Substitutions in a nanobody designed against the endonuclease RelE

The target was the mRNA-degrading endonuclease RelE of the RelBE toxin-antitoxin system from Streptosporangiales.

Target sequence: MTYKFDGFHGRALYELNGLPEHVRNGPLVERLLQLLESPWDAVPERPGQSMVRHAFFGEDDQGMLTFVVHDQTETLRIVDILWVG

Starting nanobody, numbered sequentially: QVQLVESGGGLVQPGGSLRLSCAASGFTLSNTSVAWFRQAPGKEREGVSWLSLTDDTATYVDSVKDRFTISRHNANNTVYLQMNMLKPEDTAIYYCAALVGPFDESREENLNYWGQGTQVTVSS

Here is the predicted structure of the unmutated complex.
Amino acid sequence: MTYKFDGFHGRALYELNGLPEHVRNGPLVERLLQLLESPWDAVPERPGQSMVRHAFFGEDDQGMLTFVVHDQTETLRIVDILWVG
Amino acid sequence: QVQLVESGGGLVQPGGSLRLSCAASGFTLSNTSVAWFRQAPGKEREGVSWLSLTDDTATYVDSVKDRFTISRHNANNTVYLQMNMLKPEDTAIYYCAALVGPFDESREENLNYWGQGTQVTVSS
Repeated sequence: MTYKFDGFHGRALYELNGLPEHVRNGPLVERLLQLLESPWDAVPERPGQSMVRHAFFGEDDQGMLTFVVHDQTETLRIVDILWVG
Repeated sequence: QVQLVESGGGLVQPGGSLRLSCAASGFTLSNTSVAWFRQAPGKEREGVSWLSLTDDTATYVDSVKDRFTISRHNANNTVYLQMNMLKPEDTAIYYCAALVGPFDESREENLNYWGQGTQVTVSS
């Protein structure tokens, strides 16, 4: 089941602008597309919380996305980005 | 094929207003989130605003908050960026963008769907 991308919201838009261009247009986007195809392959943000999840991206897991999956609309939105490279 | 075409840019004095348009074809805007980005001379492209496809949540970068408004008009498959109280710092090429992924088996097309850009120049 492929989900629709609902954008970068909360702090994520600010964080997106702070990423190096090659990260933003490469591994971030690649991971996002994978998540849209399989959003449940990612780890829940907290035990027992199924809607808010996180996923690593980049070589050696240098980045992490925090996202919300809305099953009723089959959408995914990014709410936080961490990059330590 | 997905196409996005921006229009509405121009030369304006500080404090002025412009409304940018982004017309989409090849997909339905009510089924995708839409963003505006901008690129000033000598700088990297930055996200300006993002509009949710489901609940019209709009997110703005702090430098344009309360001055810019993103909106969607599904009847003509168009997104607008109303820009008020323009400052010289807003001078840039403005691009609309969409990630359309779930409708399109060719995911790479959706990642790079940008319009050709429209120039906004704010000068005294």

All structures and binding effects described here were predicted by computation, and none was measured in the laboratory.

The first candidate, S33→N, L53→Y and R107→N, was predicted to be a far weaker binder than the starting design. S33 in CDR1 had hydrogen-bonded to the backbone of target F5, L53 in CDR2 had lain against target K4 and D6, and R107 in CDR3 had no stable contact. The variant could not be docked reliably. Larger side chains at 33 and 53 may have crowded the interface, although neither was tested alone.

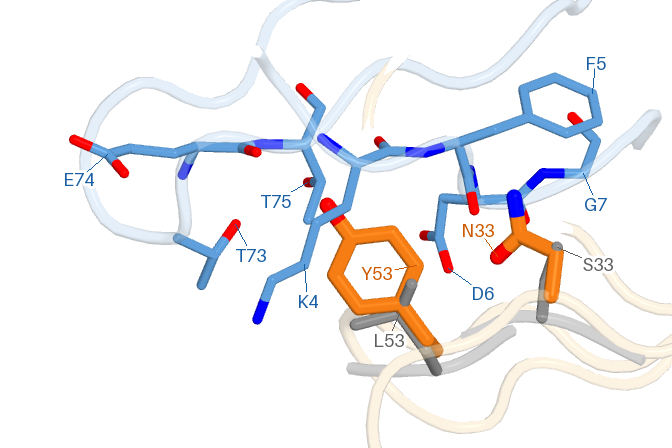
L53→Y and S33→N overlaid on the earlier pose near target K4, F5 and D6, with old side chains gray, new ones orange and target residues blue. These views use one predicted model apiece and draw its polar contacts as dashes; a bond that most other predictions lack is treated as absent in the text.

With L99→Y in CDR3, the interface was predicted to bind better. Leucine had packed against target F5, L32 and L33, whereas tyrosine only grazed F5, so local contacts did not explain the gain. Binder W50 did acquire a contact with target H9, suggesting a small adjustment in how the nanobody sat. This candidate became the best design so far, and Y99 was carried forward.

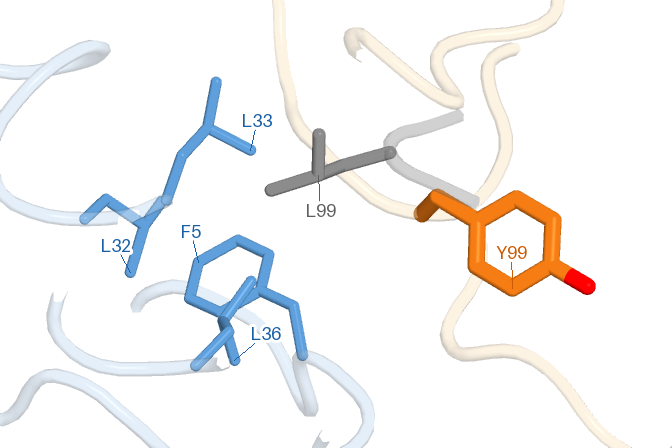
L99→Y beside target F5, L32, L33 and L36.

For R107→G, predicted affinity was similar to that of the best design so far. The arginine had only brushed target E30 and L33, and glycine made no stable contact, so this side chain appeared dispensable. The substitution was not kept.

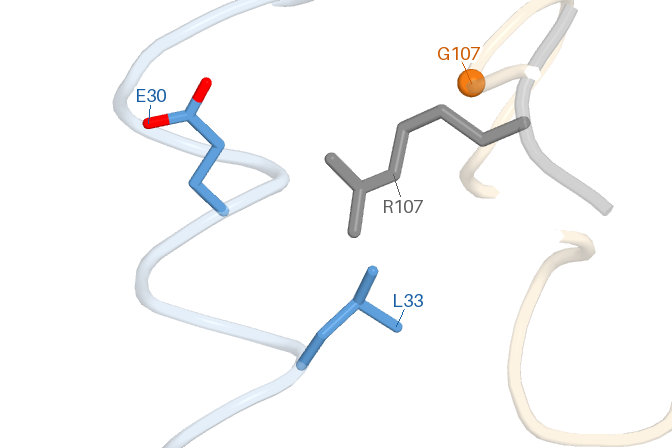
R107→G near target E30 and L33.

Introducing F103→P into CDR3 greatly decreased predicted affinity. Neither residue steadily touched the target, yet binder W50 lost its contact with target H9, and binder L53 its contact with target T75. Proline restricts the backbone and may have reshaped the loop, disturbing the fit at a distance.

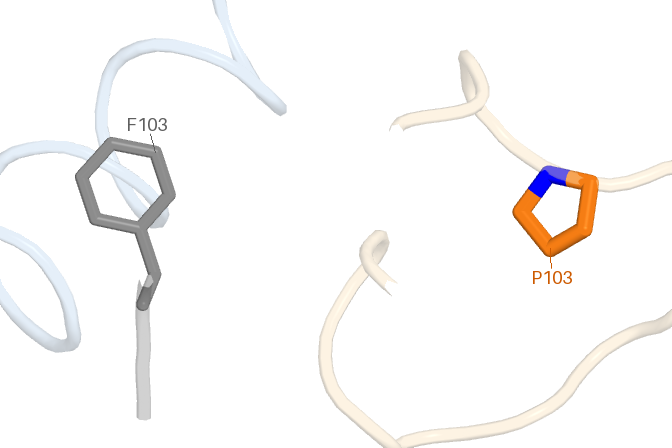
F103→P with the earlier binder overlaid on the new pose and no target residue close enough to draw.

Predicted affinity for T57→I, Y99→H and D104→G was severely compromised, and no dependable complex emerged. T57 in CDR2 had lightly touched target H9 and R77, Y99 had grazed target F5, and D104 in CDR3 had no stable partner. A more polar ring at 99 or a more flexible loop could have contributed, but the contacts singled out no cause.

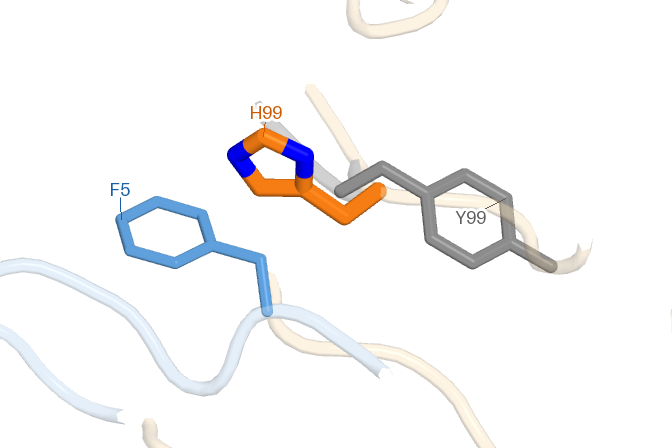
Y99→H overlaid on the earlier pose beside target F5.

The N31→Y, S33→Y and F103→W variant was predicted to be a much weaker binder than the best design so far, with no credible binding mode. N31 in CDR1 had only skimmed target K4, and F103 had no steady contact. S33 had fitted against target F5 and D6, making a bulky ring there a plausible, though unproven, source of the loss.

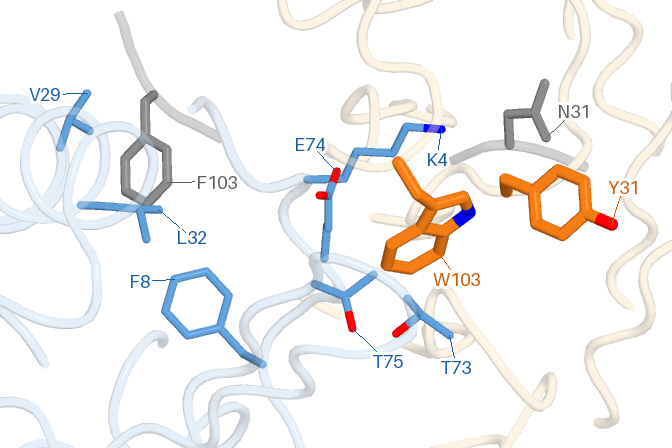
F103→W and N31→Y overlaid on the earlier pose near target K4, F8, V29 and L32.

With S52→T in CDR2, the modelled interface bound far worse. The serine had hydrogen-bonded to both D6 and R77 of the target, and the variant had no reliable placement. Threonine retains the hydroxyl but adds a methyl group, which suggested that this polar site had little room for branching.

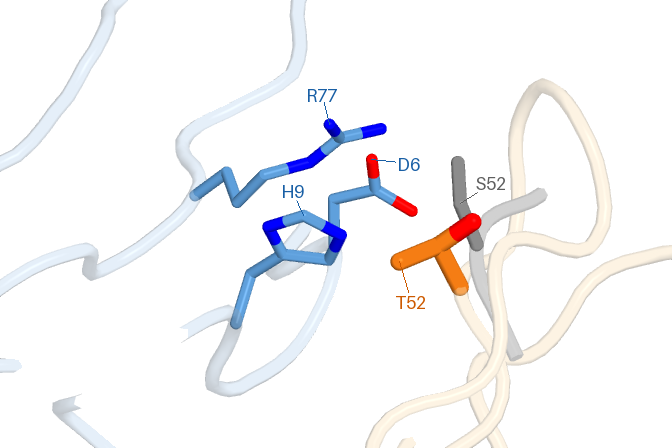
S52→T beside target D6, H9 and R77.

For Y99→R, predicted affinity was far lower than for the best design so far. The tyrosine's light contact with target F5 gave way to an unresolved binding mode. Position 99 faced a hydrophobic patch, where a charged group would probably shed water without finding a compensating partner.

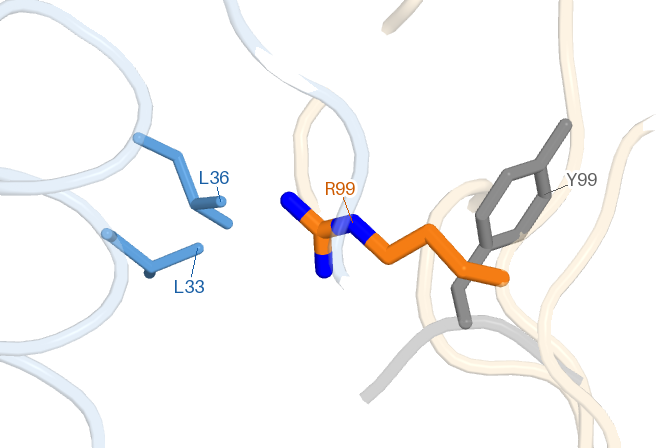
Y99→R overlaid on the earlier pose near target L33 and L36.

Introducing T59→N into CDR2 sharply decreased computed affinity and left the docking uncertain. Threonine had hydrogen-bonded to target H9 while packing against H9 and L13. Asparagine can also form hydrogen bonds, but its different reach and lack of a methyl group may have kept it from filling both roles.

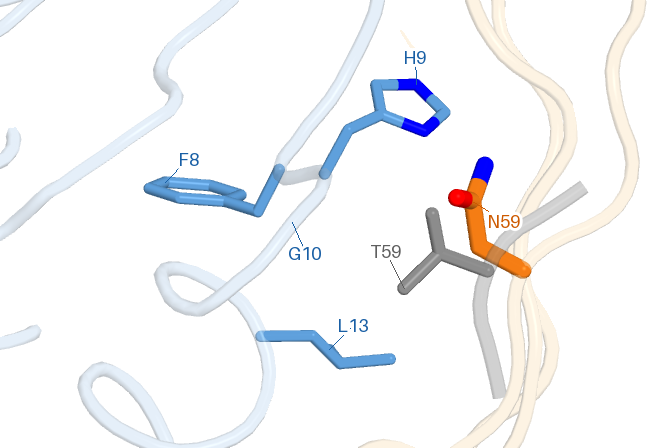
T59→N overlaid on the earlier pose near target F8, H9, G10 and L13.

Expected affinity for S33→A, V100→L and R107→G was heavily compromised, with no trustworthy pose. Alanine lacked the hydroxyl of S33, which had bonded to the target F5 backbone, while V100 in CDR3 had made no stable contact. Since R107→G alone had been neutral, the other two substitutions were the likelier causes.

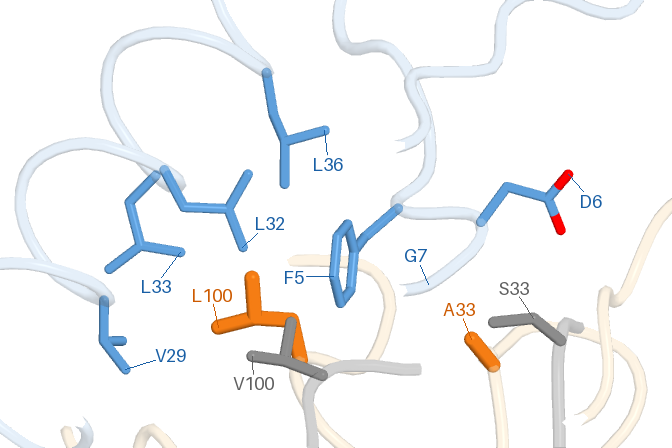
V100→L and S33→A near target F5, D6, V29 and L32.

The W50→Y variant was predicted to be a far weaker binder than the best design so far and could not be placed with confidence. This CDR2 tryptophan had spread across target F5, G7, F8 and H9. Tyrosine, though aromatic, was probably too small to cover the same surface.

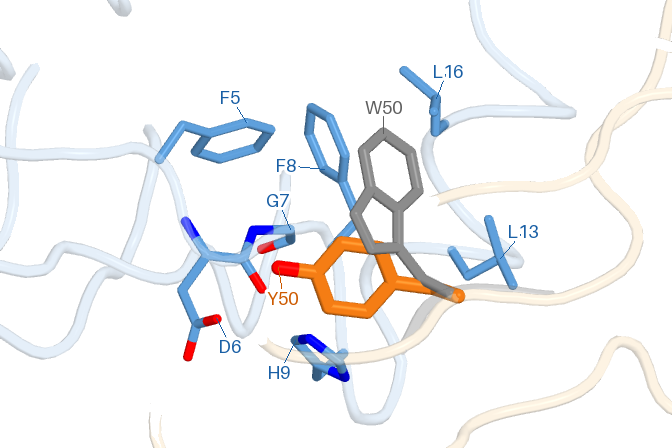
W50→Y overlaid on the earlier pose near target F5, G7, F8 and H9.

With S33→A, L53→Y and T54→S, the computed interface bound much worse, and no convincing complex formed. Besides S33, the substitutions affected two CDR2 residues that had hydrogen-bonded to target D6 and packed against target T75, with T54 also touching target T73. Loss of a hydroxyl, added bulk and loss of a methyl group could each have loosened the fit.

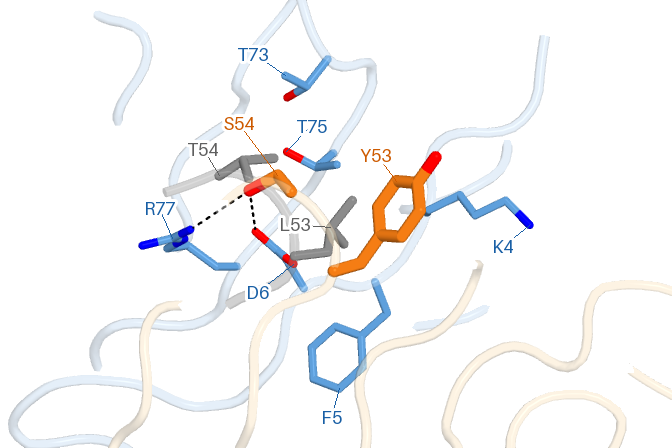
L53→Y and T54→S near target D6, T73, T75 and R77.

For D55→A in CDR2, predicted affinity was much lower than for the best design so far, and the pose became unreliable. The aspartate had formed a salt bridge with target R77, which alanine cannot do. That attraction apparently outweighed any repulsion from the nearby target D6.

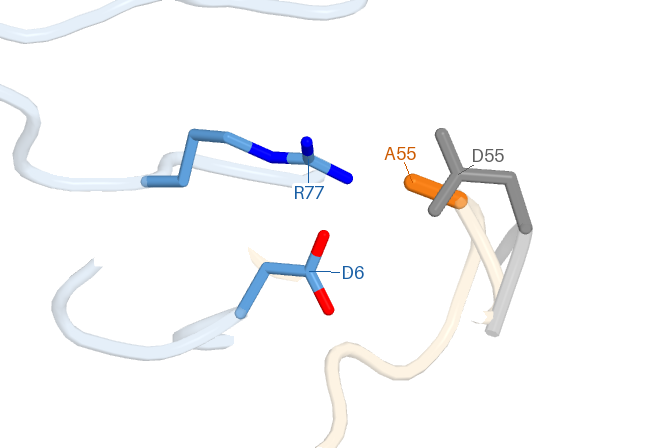
D55→A overlaid on the earlier pose beside target D6 and R77.

Introducing S33→G, L51→T and D55→E decreased predicted affinity. The nanobody adopted a different pose in which none of the three new residues steadily touched the target. The bond from S33 to target F5, the slight contact of CDR2 residue L51 with target H9, and the salt bridge to target R77 all disappeared. Keeping a negative charge at 55 was therefore insufficient in this combination.

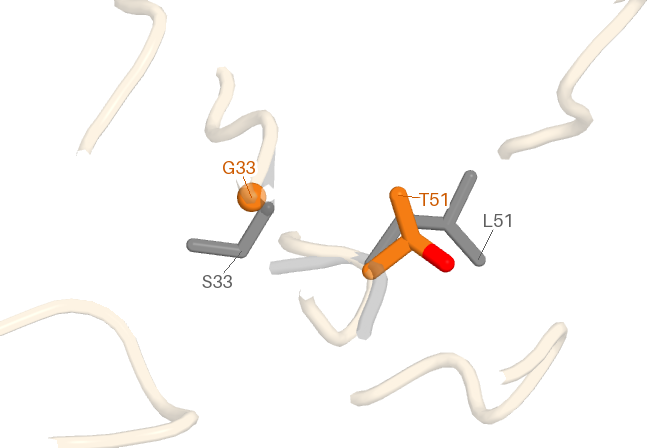
S33→G and L51→T with the earlier binder overlaid on the new pose and no target residue close enough to draw.

Predicted affinity for S33→K was badly compromised, with no well-defined complex. Although lysine might in principle pair with target D6, its long side chain probably could not fit where serine had bonded to the target F5 backbone. This substitution showed that changing position 33 alone could disrupt the modelled interface.

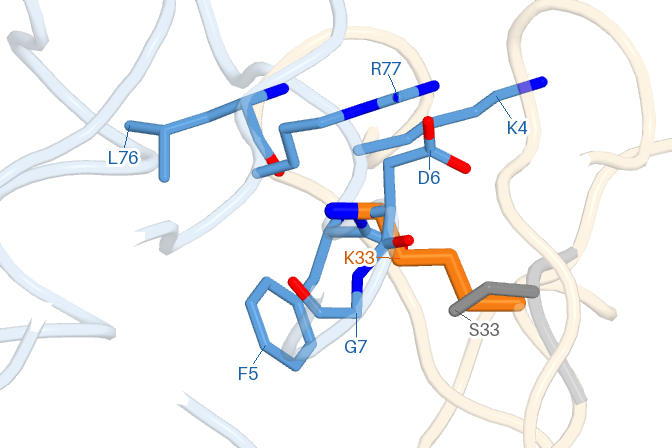
S33→K overlaid on the earlier pose near target F5, D6 and R77.

The D55→Y variant was expected to be a much weaker binder than the best design so far, and its docking was uncertain. An aromatic ring can stack against arginine, but here it evidently did not replace the salt bridge to target R77. As with alanine, loss of the charge was the simplest explanation.

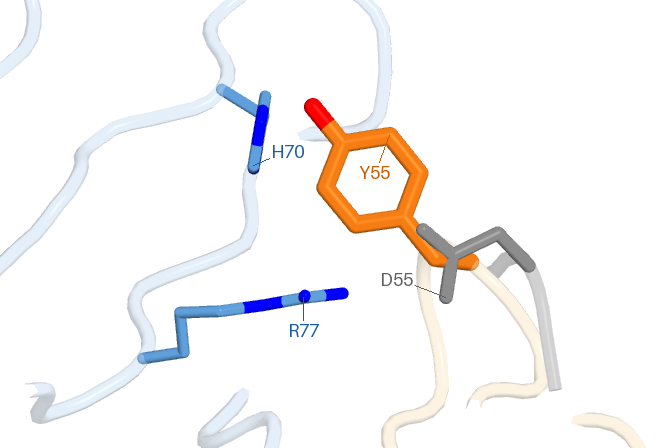
D55→Y overlaid on the earlier pose near target H70 and R77.

With Y99→W, V100→I and R107→Y, the interface was predicted to bind about as well as before. Tryptophan packed against target F5 and L32, more fully than tyrosine had, while the other two new residues made no stable contact. A larger aromatic thus seemed acceptable at 99, but extra contact brought no net gain in this combination, which was not kept.

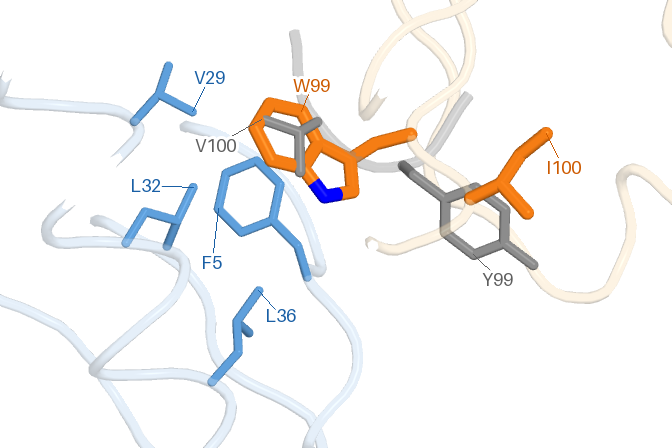
Y99→W and V100→I near target F5, V29, L32 and L36.

For L53→I, D55→K and F103→S, predicted affinity was far below that of the best design so far, and no reliable pose remained. Lysine replaced the partner of target R77 with a like charge, a probable liability. Altered branching at 53, which had rested against target D6 and T75, and loss of the noncontacting ring at 103 may also have mattered.

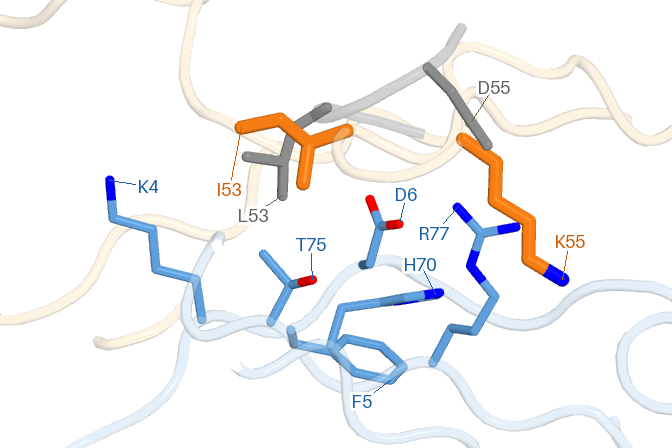
L53→I and D55→K overlaid on the earlier pose near target D6, T75 and R77.

Introducing P102→R, F103→M and E109→T into CDR3 increased predicted affinity. Of the old residues only E109 had brushed the target, at L33, and none of the new ones touched it steadily. Binder W50, however, gained a contact with target L13. The benefit may have come indirectly through loop shape and could not be assigned to any one substitution. All three were kept.

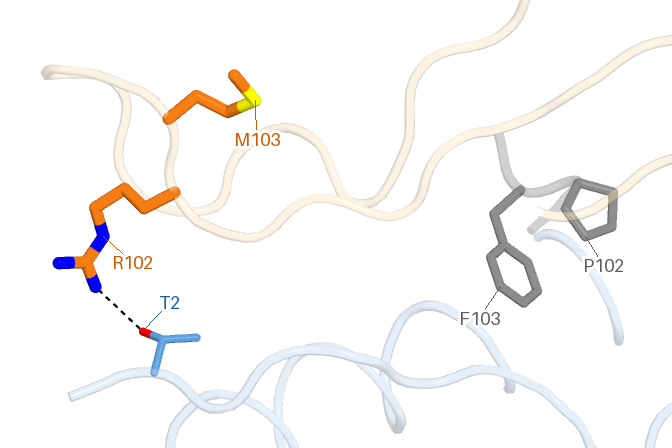
F103→M and P102→R near target T2, with the earlier binder overlaid on the new pose.

The best design overall carried L99→Y, P102→R, F103→M and E109→T. It was predicted to bind better than the starting nanobody, with moderate confidence in the modelled interface.

Final sequence: QVQLVESGGGLVQPGGSLRLSCAASGFTLSNTSVAWFRQAPGKEREGVSWLSLTDDTATYVDSVKDRFTISRHNANNTVYLQMNMLKPEDTAIYYCAAYVGRMDESRETNLNYWGQGTQVTVSS

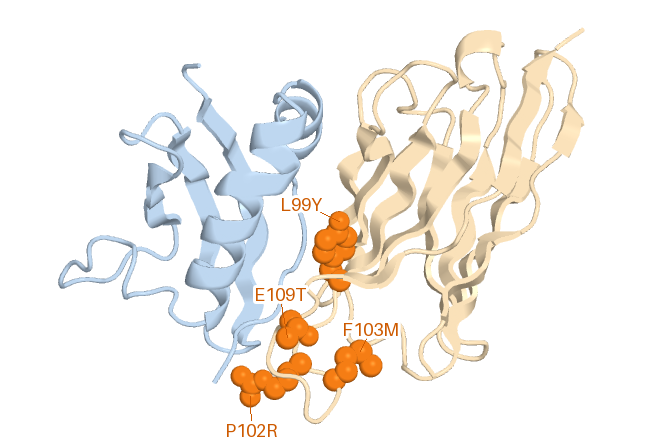
The final complex, with the target pale blue, the binder pale orange and side chains differing from the start shown as orange spheres.

The predictions favored a binder that preserved its CDR1 and CDR2 contacts: a broad tryptophan at 50 over target F5 to H9 and L13, small serines at 33 and 52 for hydrogen bonds to target F5, D6 and R77, aspartate at 55 opposite target R77, and threonine at 59 against target H9 and L13. Binder L53 and T54 packed against target T75, and framework residues 44 to 47 met target N17 and R24, although these roles were not tested individually. Position 99 favored a large, uncharged aromatic beside target F5. The predictions disfavored bulk at 33, branching at 52, a smaller ring at 50, loss of the acid at 55, asparagine at 59, arginine at 99 and proline at 103. Both predicted gains arose in CDR3 and coincided with wider contact between binder W50 and the target.